# A minibinder against an archaeal DUF5615 protein

The target was a DUF5615 domain-containing protein from a Candidatus Bathyarchaeota archaeon, and the sequence used may be a single domain of it. Its binding site combined a largely hydrophobic helical surface with a strand near the C-terminus and the loop leading into it.

Target sequence: MRGTPTILIDAMLSPLLVGCLKALGYEESYHIKDIFSIDVSDDVIKSFIEEHSAIFITKDRKHFNGIRNGYVILLKDGRFEDELREVLRSLTDIGYPPKLDWVKIESYTSSP

Starting design, a 74-residue minibinder: MEEKIIYRIEFPLPDGGTLEFDVSSTEEIKEAVQKVVDIIKEINKKDPKETLEKIIALIAYFDLFIDKIEKKKQ

This is the structural model for those sequences.
Amino acid sequence: MRGTPTILIDAMLSPLLVGCLKALGYEESYHIKDIFSIDVSDDVIKSFIEEHSAIFITKDRKHFNGIRNGYVILLKDGRFEDELREVLRSLTDIGYPPKLDWVKIESYTSSP
Amino acid sequence: MEEKIIYRIEFPLPDGGTLEFDVSSTEEIKEAVQKVVDIIKEINKKDPKETLEKIIALIAYFDLFIDKIEKKKQ
Repeated sequence: MRGTPTILIDAMLSPLLVGCLKALGYEESYHIKDIFSIDVSDDVIKSFIEEHSAIFITKDRKHFNGIRNGYVILLKDGRFEDELREVLRSLTDIGYPPKLDWVKIESYTSSP
Repeated sequence: MEEKIIYRIEFPLPDGGTLEFDVSSTEEIKEAVQKVVDIIKEINKKDPKETLEKIIALIAYFDLFIDKIEKKKQ
């Protein structure tokens, strides 16, 4: 069974993204600044990604080529709302759709 | 005449109440989400960061939900 993925958000992205992802059920979401010092090397980040099978969200993929365990979501520059939408689309595509547990949605049919 | 799919969406509020909407179109869903956003802003003034995060998450979630509905119609 799939658990909650570990998500790591690169330094150039807003920490607001972490809070939004947690509200959408991604409880194991972290900004780089929450875990590492500001001078953390790419090698340390890569090791973290591979150790945890983490999903790394960044705007610059070139530093993280060849990751053997984990996944990289590459974002284009854009408004925060567009970046979040792309993250959610990418997470959904790899099997981790968002969850909004505090909202209930039911459907039913009606005949005219 | 086609059967119509109605979505019942329940939004629990920080004060323990619940908002409920029966919606059947993309426009109605957007209107319901906006009403909930406005109410959450009023009720949860104590924690503006958490409020902002919830509002943005809610909008993003329903943008994806609307996308799914629109794809099914095609």

The binder's first strand paired with target residues Lys104 to Ser110 through backbone hydrogen bonds. Its second helix lay across the helical surface, which included target Leu16, Cys20, Leu24, Phe80 and Leu84.

All structures and effects on binding described here were computed, and none was measured. Each mutant was made from the working design, the best one up to that point, and compared with it.

## The second helix

Leu58Val, in the binder's second helix, left predicted affinity about the same. Valine packed against target Trp102 as leucine had, while binder Ile40 also reached that ring and binder Glu10 came close to the like charge of target Glu106. A shorter hydrophobic side chain seemed adequate here, but the starting sequence remained the working design.

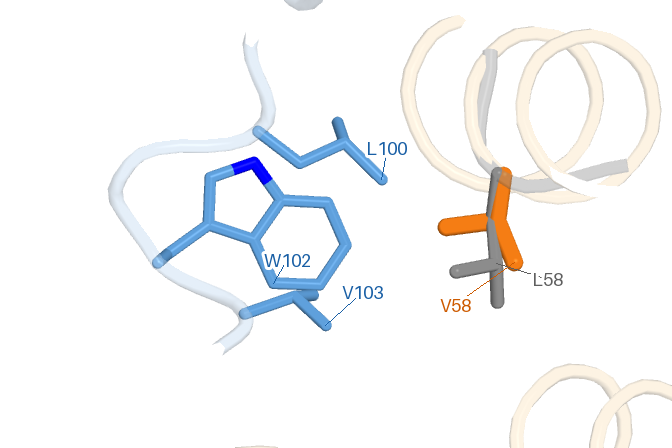
Leu58Val beside Leu100, Trp102 and Val103, with the old side chain in gray, the new one in orange and target residues in blue. Each close-up shows one of several predicted models, with close polar atoms joined by dashes; the description keeps to bonds found in a majority of the models.

Lys54Gln, a turn earlier in the helix, gave neither a predicted gain nor a loss. The lysine had only grazed target Trp102, and glutamine made no steady contact, although binder Phe11 now met the ring. The positive charge apparently contributed little, and the mutant was set aside.

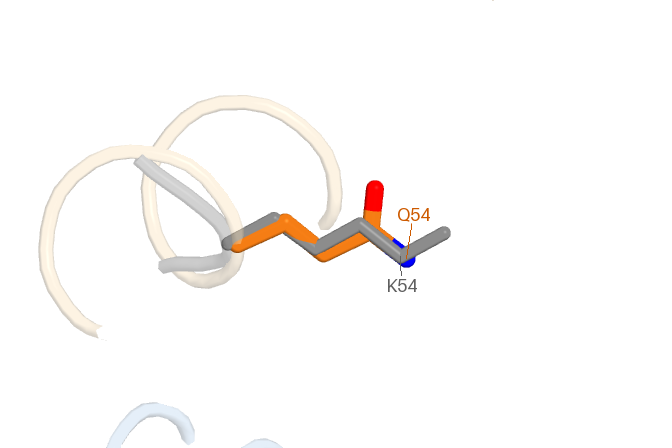
Close-up of Lys54Gln, with no target residue near enough to be drawn.

Ile56Leu, in the same helix, was predicted to bind better. Isoleucine had packed against target Cys20 and Phe80; leucine kept both and added target Leu16. The two side chains are isomers, but leucine branches farther from the backbone, which probably let it fit this hydrophobic patch more fully. Leucine also tends to suit helices better. This mutant became the working design.

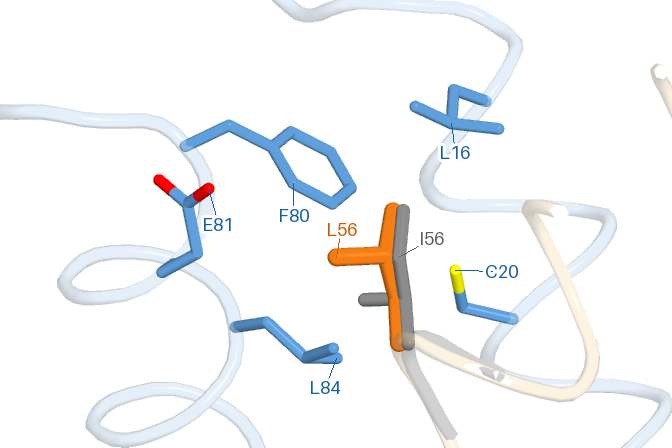
Ile56Leu with target Leu16, Cys20, Phe80, Glu81 and Leu84.

## The paired strand and the helix beside it

Ile6Leu, the same exchange in the binder's first strand, was level with the working design by the score and was not kept. Both residues formed a backbone hydrogen bond with target Tyr108 and packed against it. The position of the branch seemed to matter less at this site.

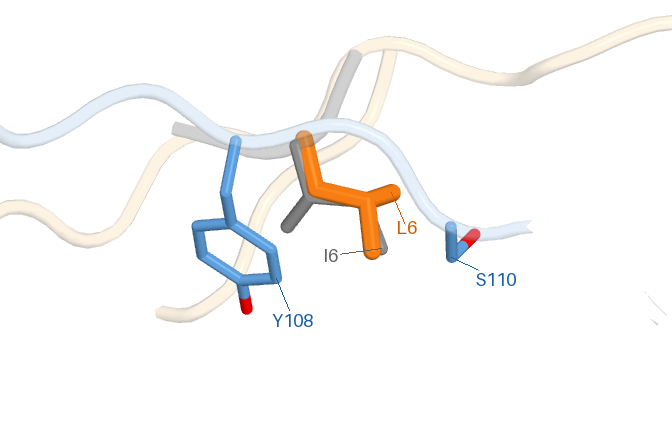
Ile6Leu with target Tyr108 and Ser110.

Tyr7Phe + Lys49Arg + Ile59Arg, spanning the first strand and second helix, produced no appreciable change in predicted affinity. Phe7 lay against target Ser107 as tyrosine had. Arg49 brushed target Pro15 and Leu16, where lysine had made no steady contact, and position 59 had no stable partner before or after. Binder Leu56 additionally met target Glu81. None of the substitutions was carried forward.

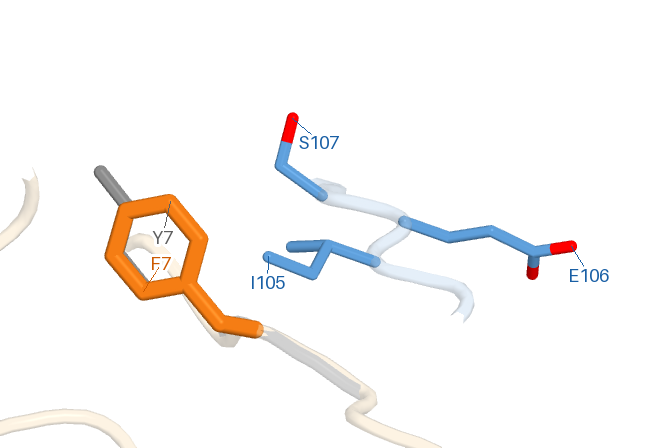
Tyr7Phe with target Ile105, Glu106 and Ser107.

Lys4Val, at the start of the first strand, was predicted to bind about as well as the working design, which stayed unchanged. Either residue formed a backbone hydrogen bond with target Ser110. Such a bond uses main-chain atoms, which may explain why a very different side chain was tolerated.

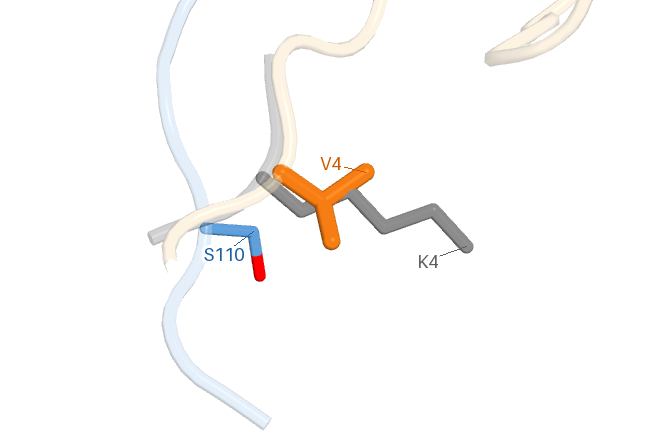
Lys4Val with target Ser110.

Leu58Gln, back in the second helix, underperformed in silico and was discarded. Glutamine still packed against target Trp102, and new contacts even appeared: binder Pro12 with target Val103, binder Phe62 with target Leu100, and a salt bridge from binder Asp67 to target Arg89. The contacts alone therefore did not explain the loss. Since valine had been tolerated, a reasonable inference was that this hydrophobic pocket suited a polar amide poorly, as burying one is costly without hydrogen-bonding partners.

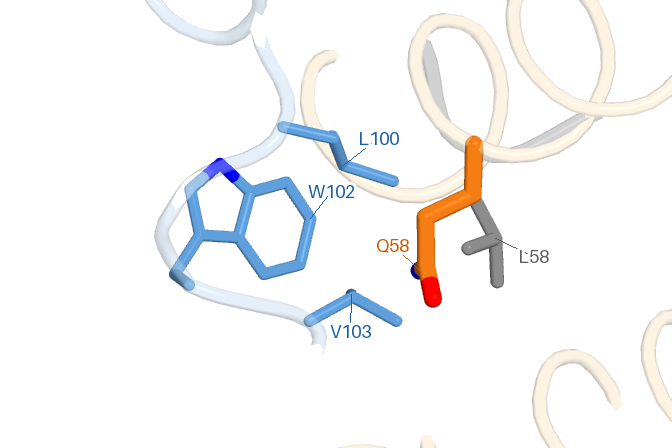
Leu58Gln with target Leu100, Trp102 and Val103.

Pro12Glu + Lys49Arg + Phe62Met, with one substitution in the first strand and two in the second helix, brought a large predicted gain. Pro12 had simply rested on target Trp102, whereas Glu12 also formed a backbone hydrogen bond with it. Proline lacks an amide hydrogen and fits strands poorly, so replacing it plausibly allowed the pairing to extend.

Arg49 packed against target Leu16, which lysine had not steadily reached. Phe62 had touched target Val103 and Ile105; the slimmer, more flexible methionine kept only Ile105, while binder Tyr61 took up Val103. No substitution could be credited alone, and Lys49Arg had already appeared in a neutral combination. All three entered the working design.

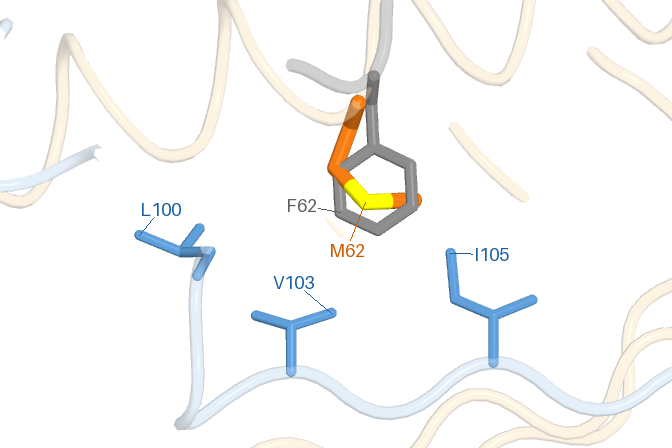
Phe62Met with target Leu100, Val103 and Ile105.

## The first helix and the margins of the sheet

Lys4Val + Glu31Arg + Lys41Ile performed about the same in silico as the new working design and was not adopted. Val4 preserved the backbone bond to target Ser110. Positions 31 and 41, in the binder's first helix, had no steady target contact with either old or new residues, which probably explained why reversing one charge and removing another mattered so little.

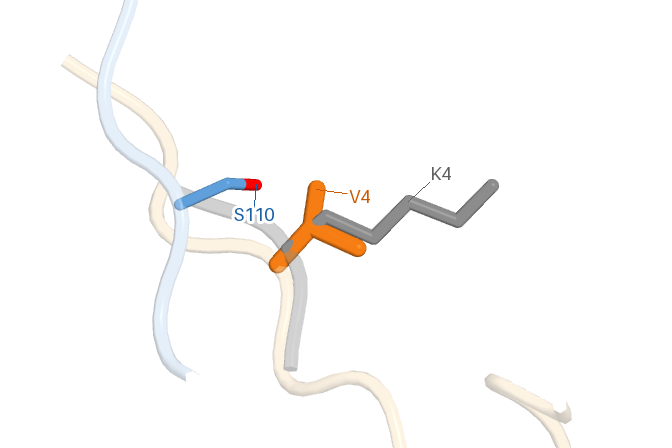
Lys4Val with target Ser110.

Asp22Glu, in the binder's second strand, left predicted affinity essentially unchanged and was dropped. Asp22 had hydrogen-bonded to target Tyr108 in the starting design but no longer did so steadily. The longer glutamate restored that bond, and binder Tyr61 met target Lys99. A polar contact at the margin may earn little because water can satisfy the same groups.

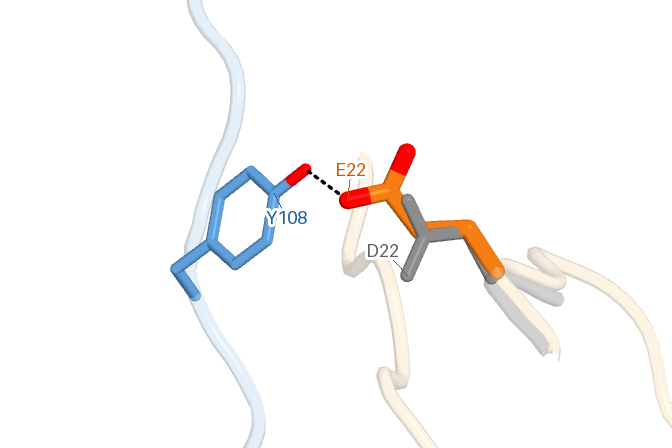
Asp22Glu with target Tyr108.

Ile40Val, in the first helix, was neither superior nor inferior by the score. Isoleucine had packed against target Trp102 in the working design, and the shorter valine lost that contact. Binder Val36 reached the ring instead, perhaps compensating, and binder Tyr61 again touched target Lys99. Isoleucine was retained.

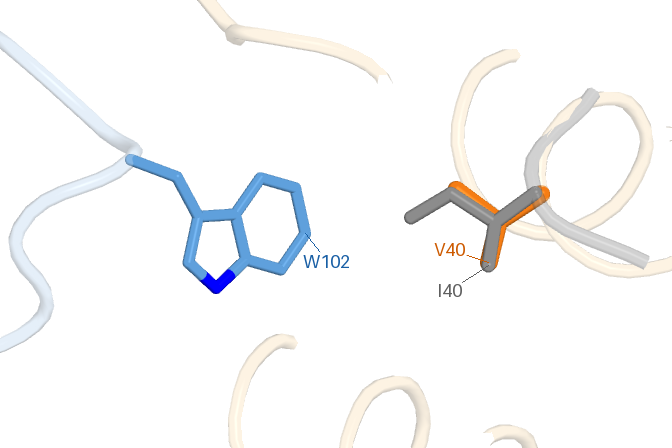
Ile40Val with target Trp102.

## The N-terminal end of the pairing

Glu3Leu, in the loop before the binder's first strand, made no clear difference to predicted binding. Leucine packed against target Thr109 just as glutamate had, and binder Tyr7 picked up target Ile105. This spot seemed indifferent to whether the side chain was charged or hydrophobic, and the working design stood.

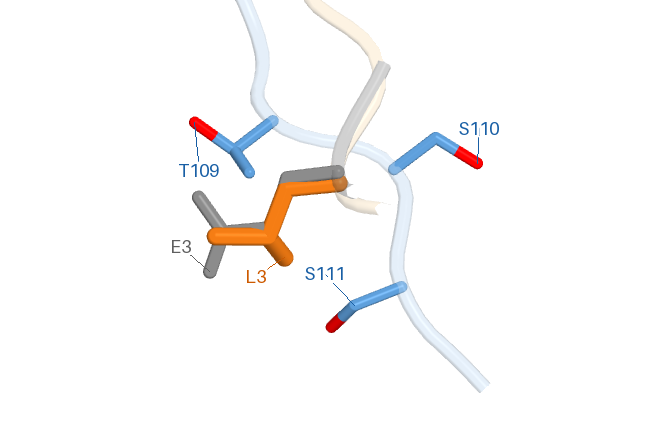
Glu3Leu with target Thr109, Ser110 and Ser111.

Glu3Pro + Lys4Val + Lys35Glu was predicted to bind much like the working design and was not kept. Pro3 maintained the contact with target Thr109, Val4 maintained the backbone bond to target Ser110, and position 35 in the first helix had no steady partner in either form. Proline was probably acceptable because position 3 lay just outside the paired strand.

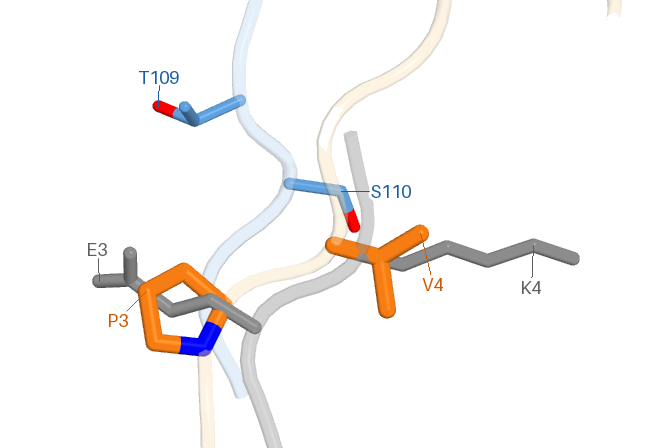
Lys4Val and Glu3Pro with target Thr109 and Ser110.

Glu3Pro + Asp22Glu + Ile59Arg showed no predicted gain or loss. This time proline only skimmed target Thr109, Ser110 and Pro112, in place of glutamate's firmer packing on Thr109. Glu22 again bonded to target Tyr108, Arg59 found no steady partner, and binder Leu56 touched target Glu81. These peripheral shifts either mattered little or offset one another, and none was adopted.

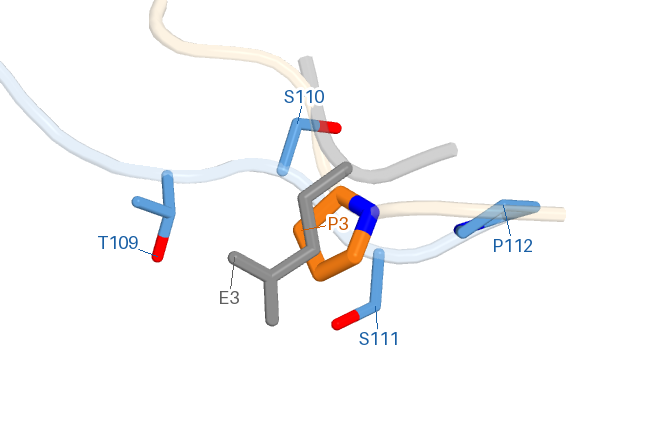
Glu3Pro with target Thr109, Ser110, Ser111 and Pro112.

Lys4Val, tried alone on the updated working design, again left predicted affinity about level. The backbone bond to target Ser110 persisted, as in every mutant carrying this substitution. Valine's general preference for strands brought no evident benefit, so lysine stayed.

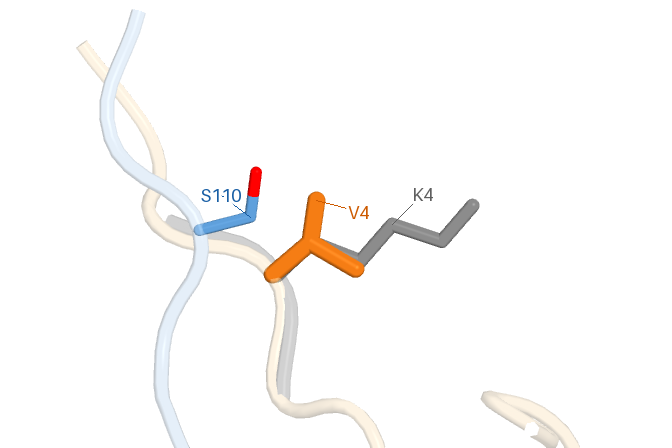
Lys4Val with target Ser110.

## Side chains around the central contact

Tyr7Phe, by itself in the first strand, matched the working design in silico and was passed over. Phenylalanine kept tyrosine's packing against target Ser107 and added target Ile105. The aromatic ring appeared to suffice, with the hydroxyl group contributing little.

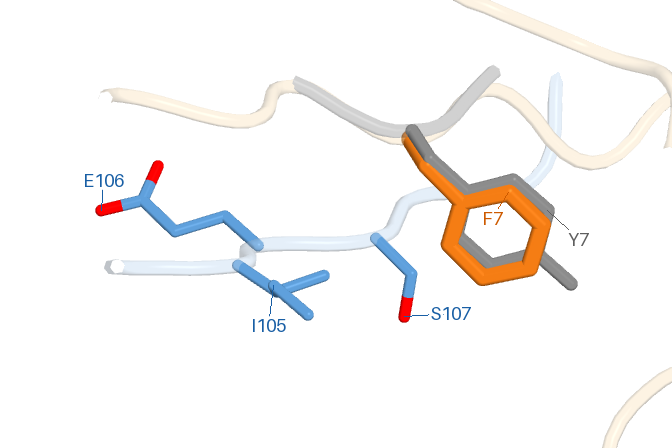
Tyr7Phe with target Ile105, Glu106 and Ser107.

Ile59Arg, alone in the second helix, caused no notable shift in predicted affinity and was not retained. Neither side chain held a steady target contact, although binder Leu56 touched target Glu81, as in the other Arg59 mutants. Arginine formed no lasting salt bridge with that nearby glutamate, so proximity to an opposite charge was apparently not enough.

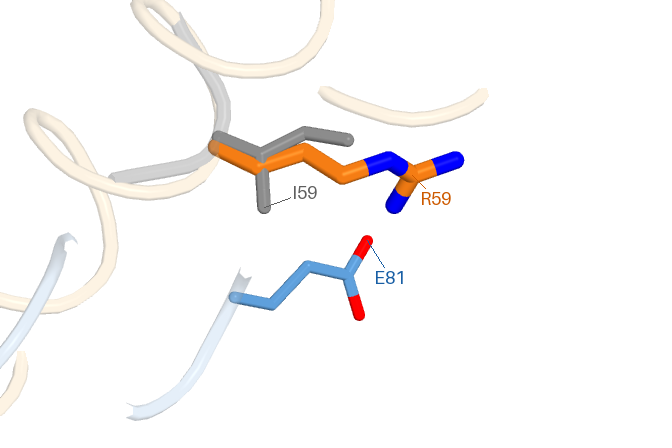
Ile59Arg with target Glu81.

Thr26Ala, in the first helix, was comparable to the working design by the score and was left out. Neither residue had a steady contact with the target, and the only addition was binder Tyr7 meeting target Ile105. The result was consistent with a position outside the interface.

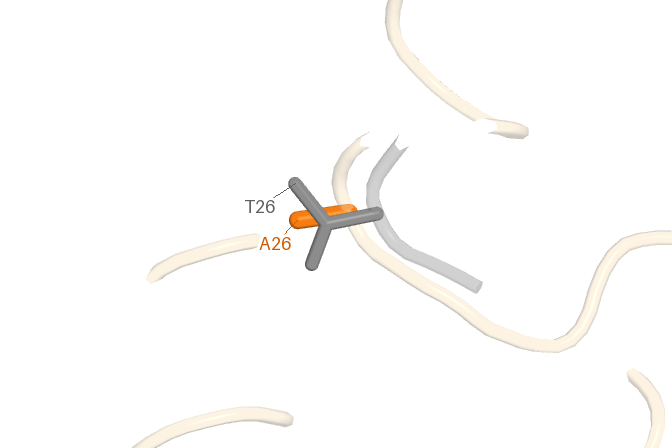
Close-up of Thr26Ala, with no target residue near enough to be drawn.

## The interface as a whole

The best design carried Pro12Glu + Lys49Arg + Ile56Leu + Phe62Met. It was predicted to bind far better than the starting design, and its interface was modelled with confidence.

Final sequence: MEEKIIYRIEFELPDGGTLEFDVSSTEEIKEAVQKVVDIIKEINKKDPRETLEKILALIAYMDLFIDKIEKKKQ

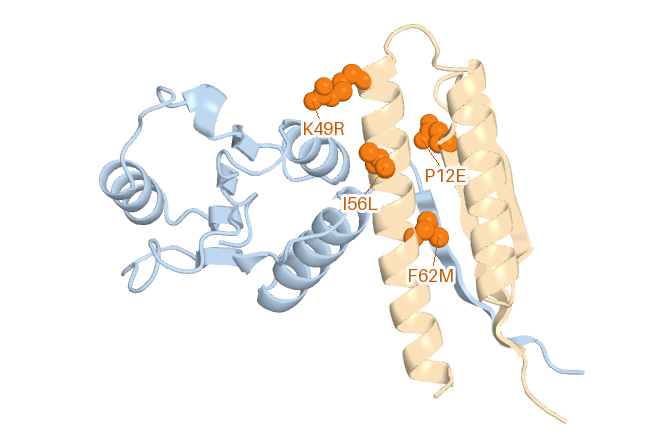
The whole final complex, with the target in pale blue, the binder in pale orange and the side chains that differ from the start as orange spheres.

The predictions favored a binder that paired along the target's strand from Trp102 to Ser110, using backbone hydrogen bonds from binder positions 4, 6, 8, 10 and 12. Side chains near the binder's N-terminus were forgiving. Glutamate at 12, arginine at 49 against target Leu16, and methionine at 62 against target Ile105 were favored as a set, with their separate shares unresolved.

On the second helix, the predictions favored hydrophobic side chains of suitable shape: leucine over isoleucine at 56, against target Leu16, Cys20 and Phe80, and leucine or valine at 58, against target Trp102. Binder Ala57, Ala60, Tyr61 and Phe65 completed the modelled packing, and binder Asp63 formed a salt bridge with target Arg85, though none of these was varied.

The predictions argued against polar glutamine at 58 and, more tentatively, against proline at 12, where the strand pairing could otherwise continue. Marginal hydrogen bonds and charge changes away from the contact surface offered no predicted advantage over a well-paired strand beside a closely fitted hydrophobic helix.